The target is a glutathione S-transferase from a flowering plant of the Pentapetalae, and the binder is a nanobody.

Target sequence: MDQMYSAQRKVWASRGEEHEAGTKEFIELLKTLEAELGDKPYFGGDRFGYVDIGLIRFYTMFPAYDKFGNLSIESECPKLIAWGNKCLQRESVAESLPESDKVTIFISEFRKISMVDK

Starting nanobody: QVQLQESGGGLVQAGGSLRLSCAASGNSISGDPVGWYRQAPGKEREFVAGIVGDGKTGYADSVKGRFTISRDNAKNTVYLQMNSLKPEDTAVYYCAVLREGYGRFPALYVYWGQGTQVTVSS

The site is largely helical. It includes the target's Y5, R9 and W12 near the N-terminus, R57, F58 and M61 in mid-chain, and F106, F110 and I113 toward the C-terminus. Nanobody residues are numbered sequentially, without an antibody scheme. All structures here are predicted, and all binding outcomes are computed from them rather than measured. Each variant is made from, and compared with, the leading design at that point, the incumbent.

## Variant 1: V34A

V34A likely leaves complex formation unaffected. This CDR1 valine only grazes the target's F110, and alanine does the same, so the lost methyl groups seem to contribute little. The starting design remains the incumbent.

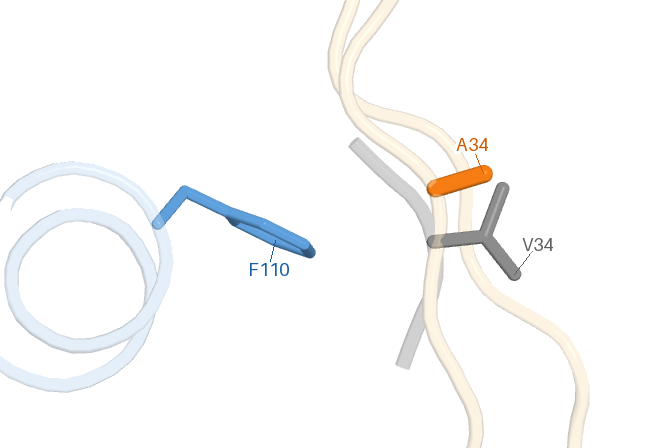
V34A beside the target's F110, with the old side chain gray, the new one orange and target residues blue. These views use one predicted model apiece and draw its polar contacts as dashes; the text follows the consensus of the predictions, so the two can differ.

## Variant 2: F105I

Adding F105I to the binder should make binding weaker. The CDR3 phenylalanine rests against the target's M1, L33, L55 and F58, while its backbone hydrogen-bonds to the target's Y5. With isoleucine, the complex cannot be modeled reliably. A shorter, branched side chain may be unable to replace the ring despite being hydrophobic. F105 stays.

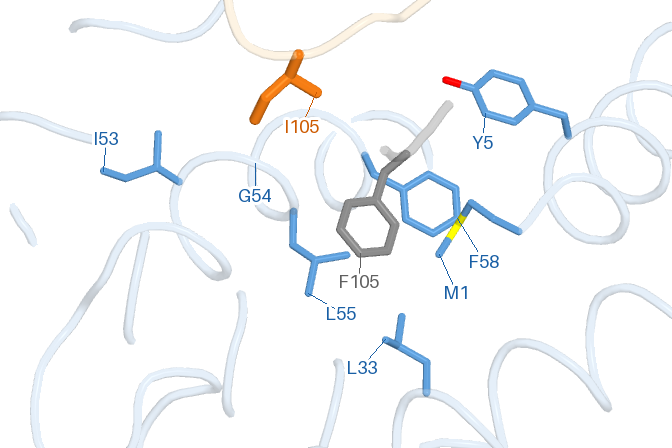
F105I laid onto the earlier design's pose, near the target's M1, Y5, L33, L55 and F58.

## Variant 3: A107S

Modeling suggests that, upon A107S, the binder retains its affinity. Either small side chain at this CDR3 position lies against the target's R57. Elsewhere, the binder's L98 reaches the target's W12 and its V110 reaches the target's V103, without evident benefit. The hydroxyl seems tolerated, but is not carried forward.

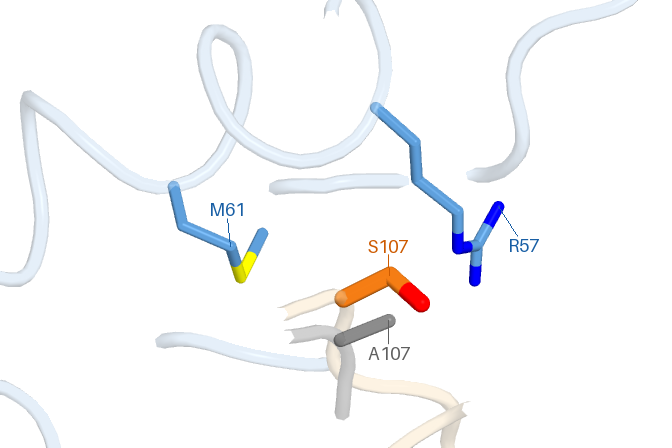
A107S with the target's R57 and M61.

## Variant 4: E100T

The E100T variant is predicted to lose affinity. The CDR3 glutamate lies along the target's R9 and forms a salt bridge with it. Threonine is shorter and uncharged, and the variant has no dependable docking arrangement. Loss of the charge pair is a plausible cause, and E100 is retained.

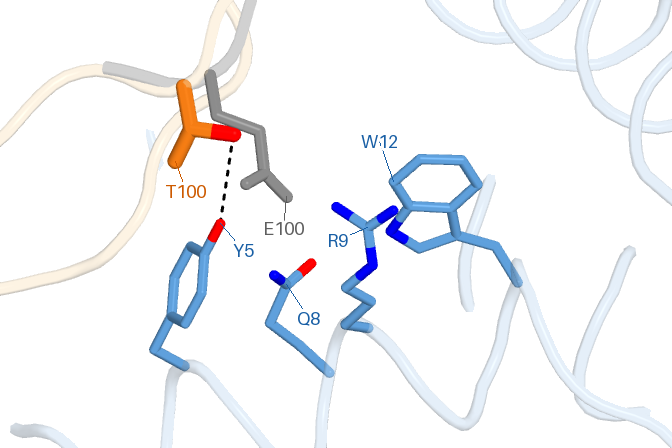
E100T with the target's Y5, Q8, R9 and W12.

## Variant 5: G58N

With G58N in place, the modeled binder appears to underperform the incumbent. This CDR2 glycine merely brushes the target's I113, and with asparagine the binder's placement becomes uncertain. So faint a contact does not explain the loss, although there may be little room for a side chain here. Glycine stays.

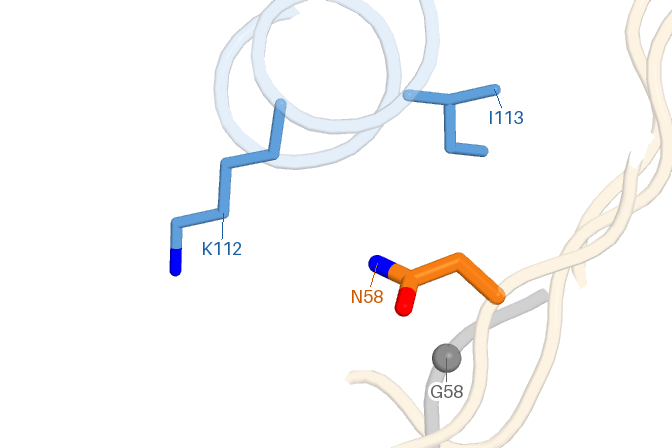
G58N near the target's K112 and I113.

## Variant 6: V52G, L98N, V110P

In the presence of V52G, L98N and V110P, predicted binding appears greatly diminished. V52 in CDR2 covers the target's F110 and I113, while L98 and V110 in CDR3 meet the target's F106. The mutations remove one nonpolar side chain, make another polar and constrain the backbone with proline. No credible complex emerges, and the blame cannot be apportioned. None is kept.

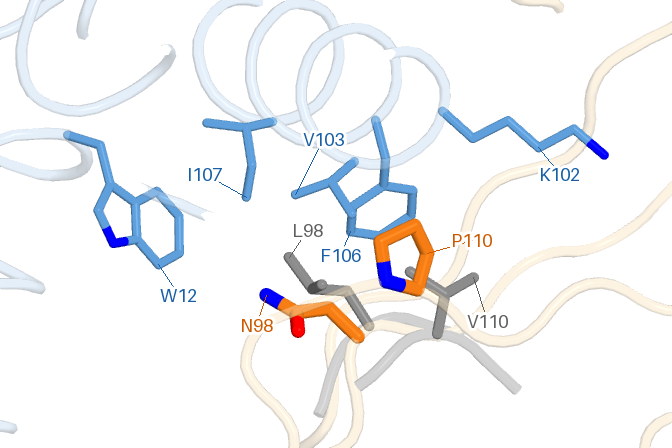
L98N and V110P with the target's W12, V103, F106 and I107.

## Variant 7: K56L, G58A, G101A

Together, K56L, G58A and G101A likely disfavor complex formation. The original residues are peripheral: in CDR2, K56 skims the target's I113 and S114 and G58 skims I113, while G101 in CDR3 skims the target's Y5. The variant cannot be placed with confidence. Replacing glycines may restrict the backbone, but the contacts single out no cause. The incumbent stands.

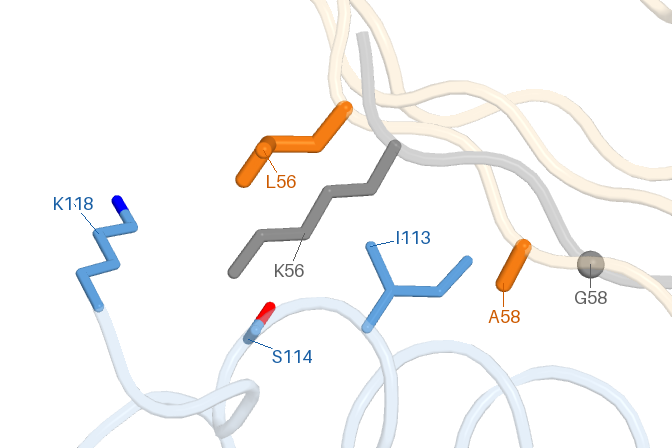
K56L and G58A near the target's I113, S114 and K118.

## Variant 8: G50L

Adding G50L to the binder should make binding tighter. Glycine at this CDR2 position makes only glancing contact with the target's F110 and I113. Leucine settles against both, and against the target's F106 and E109, apparently filling a vacant space over a mostly nonpolar helix face.

The binder's P33 also gains contact with the target's F106, and its L108 with the target's V103. Framework R45 approaches the target's like-charged K102 without canceling the predicted gain. This variant becomes the incumbent.

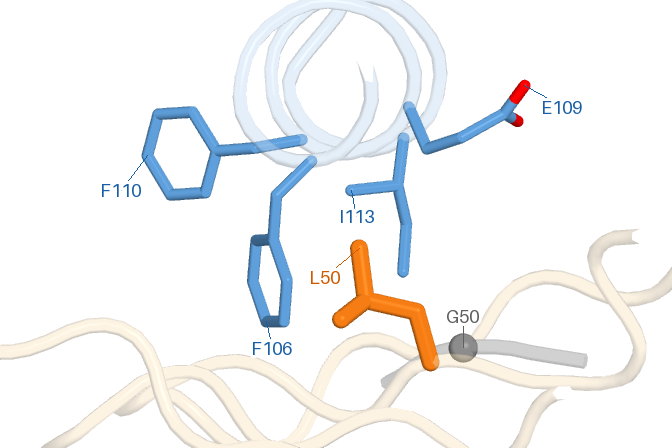
G50L with the target's F106, E109, F110 and I113.

## Variant 9: K56M, T57M, V110E

Modeling suggests that, upon K56M, T57M and V110E, the binder loses affinity. In CDR2, M56 has less contact with the target's I113 than lysine had, and M57 is as marginal as threonine. In CDR3, glutamate keeps valine's contact with the target's V103 but trades F106 for K102. Giving up nonpolar cover of that ring may be costly, though the mutation is not isolated. All are discarded.

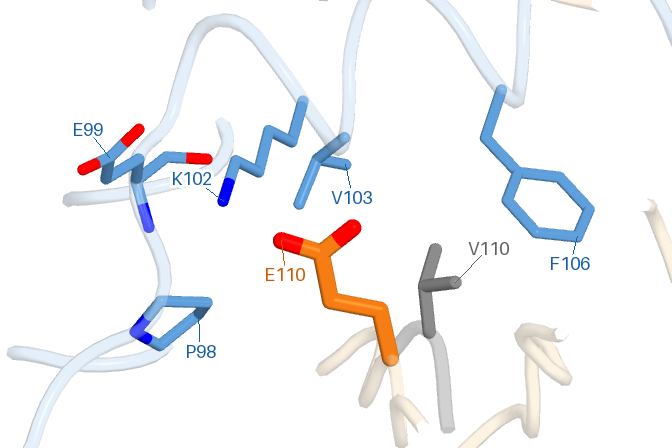
V110E with the target's P98, K102, V103 and F106.

## Variant 10: V110W

The V110W variant is predicted to gain affinity. Tryptophan preserves valine's contacts with the target's V103 and F106 and extends to its P98 and I107. The broad indole ring plausibly buries nonpolar surface beyond valine's reach.

The binder's R45 now leans on the target's K102 and its L108 on the target's Y5. Meanwhile, the binder's F105 leaves the target's L55, and its P106 leaves the target's M4 and Q8. W110 joins L50 in the new incumbent.

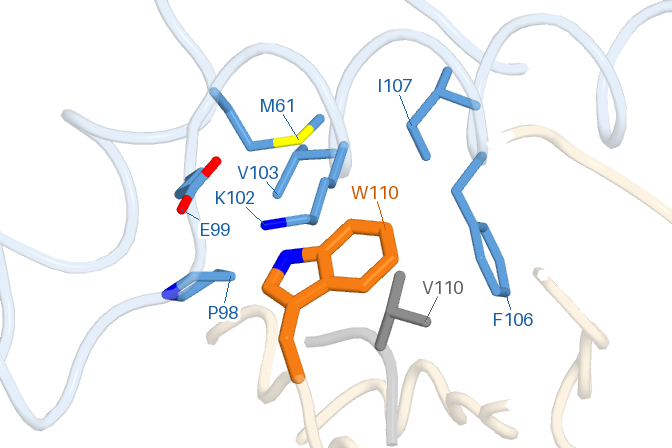
V110W with the target's P98, V103, F106 and I107.

## Variant 11: Y109E

With Y109E in place, the modeled binder falls far short of the incumbent. The CDR3 tyrosine lies against the target's R57. Glutamate might seem a natural partner for arginine, yet it forms no lasting contact with the target. The binder's W110 also loses the target's I107, and its E100 loses the target's W12, although its F105 and P106 regain contacts. The loop seems to settle less favorably in this background, and the mutation is set aside.

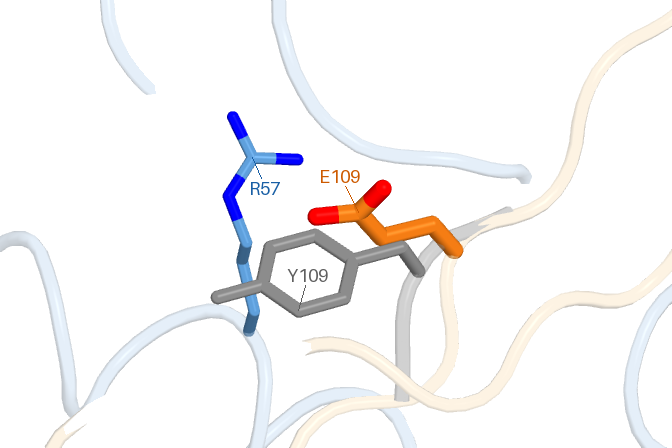
Y109E beside the target's R57.

## Variant 12: L108H

In the presence of L108H, predicted binding appears diminished. The CDR3 leucine touches the target's Y5, W12 and M61, whereas histidine keeps only M61. The more polar imidazole probably suits these aromatic surroundings less well. A new salt bridge between the binder's R104 and the target's E36 does not make up the difference, and L108 stays.

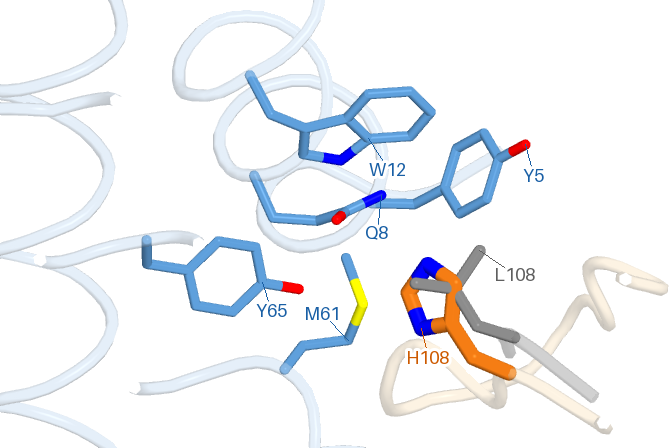
L108H with the target's Y5, W12 and M61.

## Variant 13: P33T, K56S, Y109E

Together, P33T, K56S and Y109E likely favor complex formation. In CDR1, threonine keeps proline's contacts with the target's F106 and F110. S56 has only a faint contact with the target's I113, and the binder's E109 an equally faint one with the target's R57.

The gains lie elsewhere: the binder's L98, L108 and W110 reach the target's W12, F58 and M61, respectively. In exchange, the binder's L108 leaves W12, and its E100 loses a hydrogen bond to the target's Y5. CDR3 may be seated better overall, but no single mutation can take the credit. Since Y109E alone is strongly unfavorable in the models, its effect either depends on its companions or is outweighed by them. All three enter the incumbent.

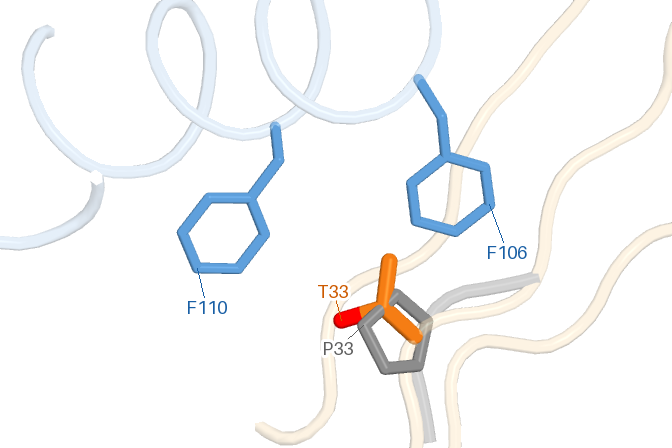
P33T with the target's F106 and F110.

## Variant 14: L50V, L98V, E100S

Adding L50V, L98V and E100S should make binding much weaker. Each shortens a well-engaged side chain: L50 on the target's helix from F106 to I113, L98 against the target's W12 and F106, and E100 in its salt bridge with the target's R9. No trustworthy complex is obtained. Lost reach and lost charge could both contribute, and the incumbent is unchanged.

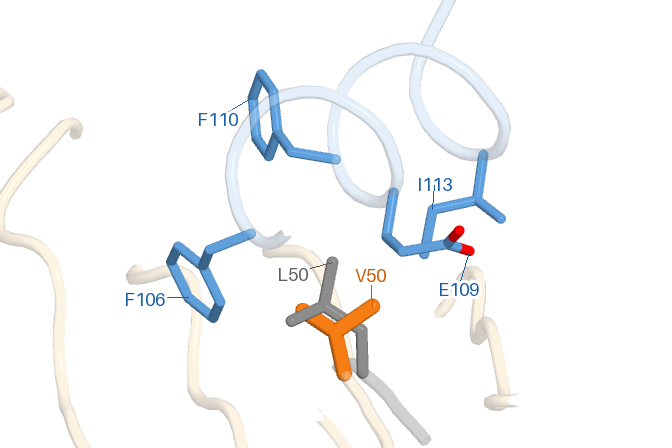
L50V with the target's F106, E109, F110 and I113.

## Variant 15: T33Y, L50D, T57A

Modeling suggests that, upon T33Y, L50D and T57A, the binder loses much of its affinity, and its docking is left unresolved. Aspartate would put a negative charge where leucine meets nonpolar residues and the target's own acidic E109. Tyrosine could crowd the target's F106 and F110, where threonine fits, while T57 only brushes the target's I113. These effects cannot be separated, and none of the mutations is kept.

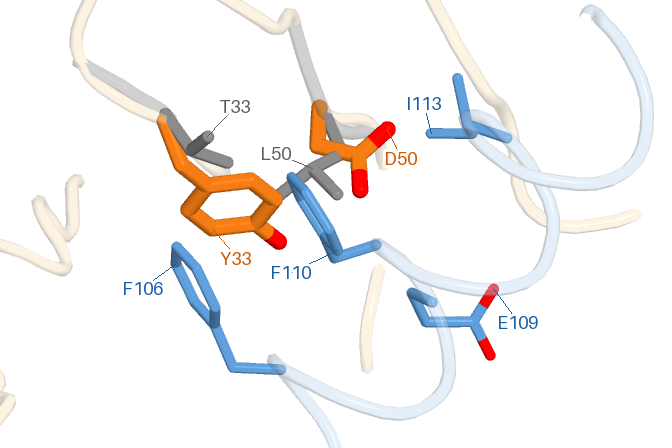
L50D and T33Y laid onto the earlier design's pose, with the target's F106, E109, F110 and I113.

## Variant 16: L98Q

The L98Q variant is predicted to suffer a large loss of affinity. Leucine bridges the target's W12 and F106, but glutamine keeps only F106, and the binder's W110 loses the target's M61. Framework Y37 gains a hydrogen bond to the backbone of the target's F106, evidently too little to compensate. A polar amide is probably costly between these rings, so L98 stays.

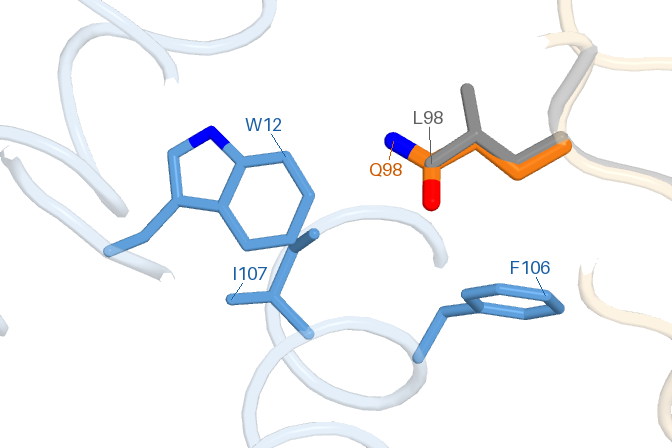
L98Q with the target's W12, F106 and I107.

## Variant 17: W110V

With W110V in place, the modeled binder appears to underperform the incumbent by a wide margin. Restoring valine keeps the target's V103 and F106 but gives up its M61, P98 and I107. The binder shifts, its L98 leaving the target's W12 and its L108 leaving the target's Y5 and F58. New contacts from the binder's Y102, F105 and P106 do not compensate. Tryptophan appears to steady the surrounding interface as well as fill space, and it is retained.

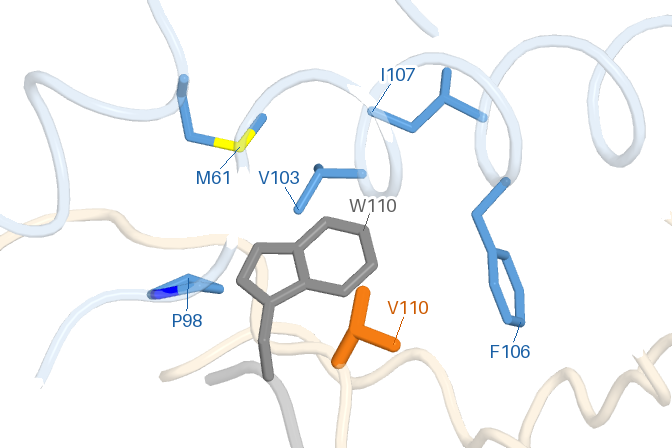
W110V with the target's M61, P98, V103, F106 and I107.

## The resulting design

The best design overall is variant 13, which carries P33T, G50L, K56S, Y109E and V110W. It is predicted to bind far better than the starting nanobody, with moderate confidence in the modeled interface.

Final nanobody: QVQLQESGGGLVQAGGSLRLSCAASGNSISGDTVGWYRQAPGKEREFVALIVGDGSTGYADSVKGRFTISRDNAKNTVYLQMNSLKPEDTAVYYCAVLREGYGRFPALEWYWGQGTQVTVSS

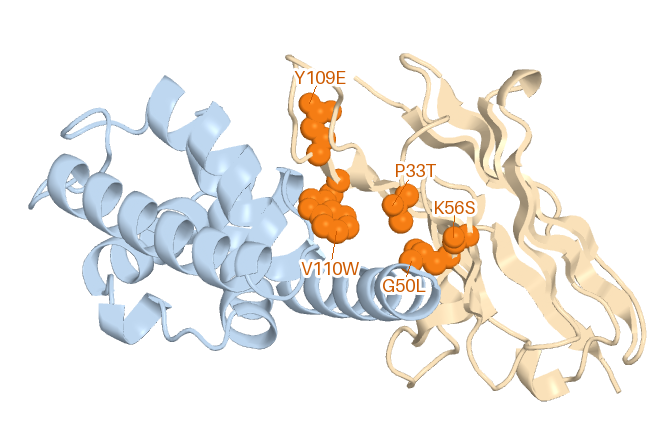
The final complex, with the target pale blue, the binder pale orange and side chains that differ from the start as orange spheres.

## What this target asks of a binder

The predictions favor close nonpolar coverage of the target's F106, F110 and I113, extending toward its W12 and M61. On the binder, single mutations support leucine at 50, tryptophan at 110, leucine at 98 and 108, and glutamate at 100 opposite the target's R9. The binder's T33, Y37, F47, V52 and A96 complete the cover of the C-terminal helix, though their individual contributions are untested.

The models disfavor shrinking the binder's L50 or W110, placing polar groups at 98 or 108, and removing the acid at 100. Combined mutations also caution against acids at 50 and 110. Glycine is the safer choice at binder position 58, as is phenylalanine at 105, although that ring is no longer a steady contact in the final model. Small changes at 34 and 107 appear neutral. An opposite charge nearby does not assure a salt bridge, and the binder's Y109E is supported only in the company of P33T and K56S.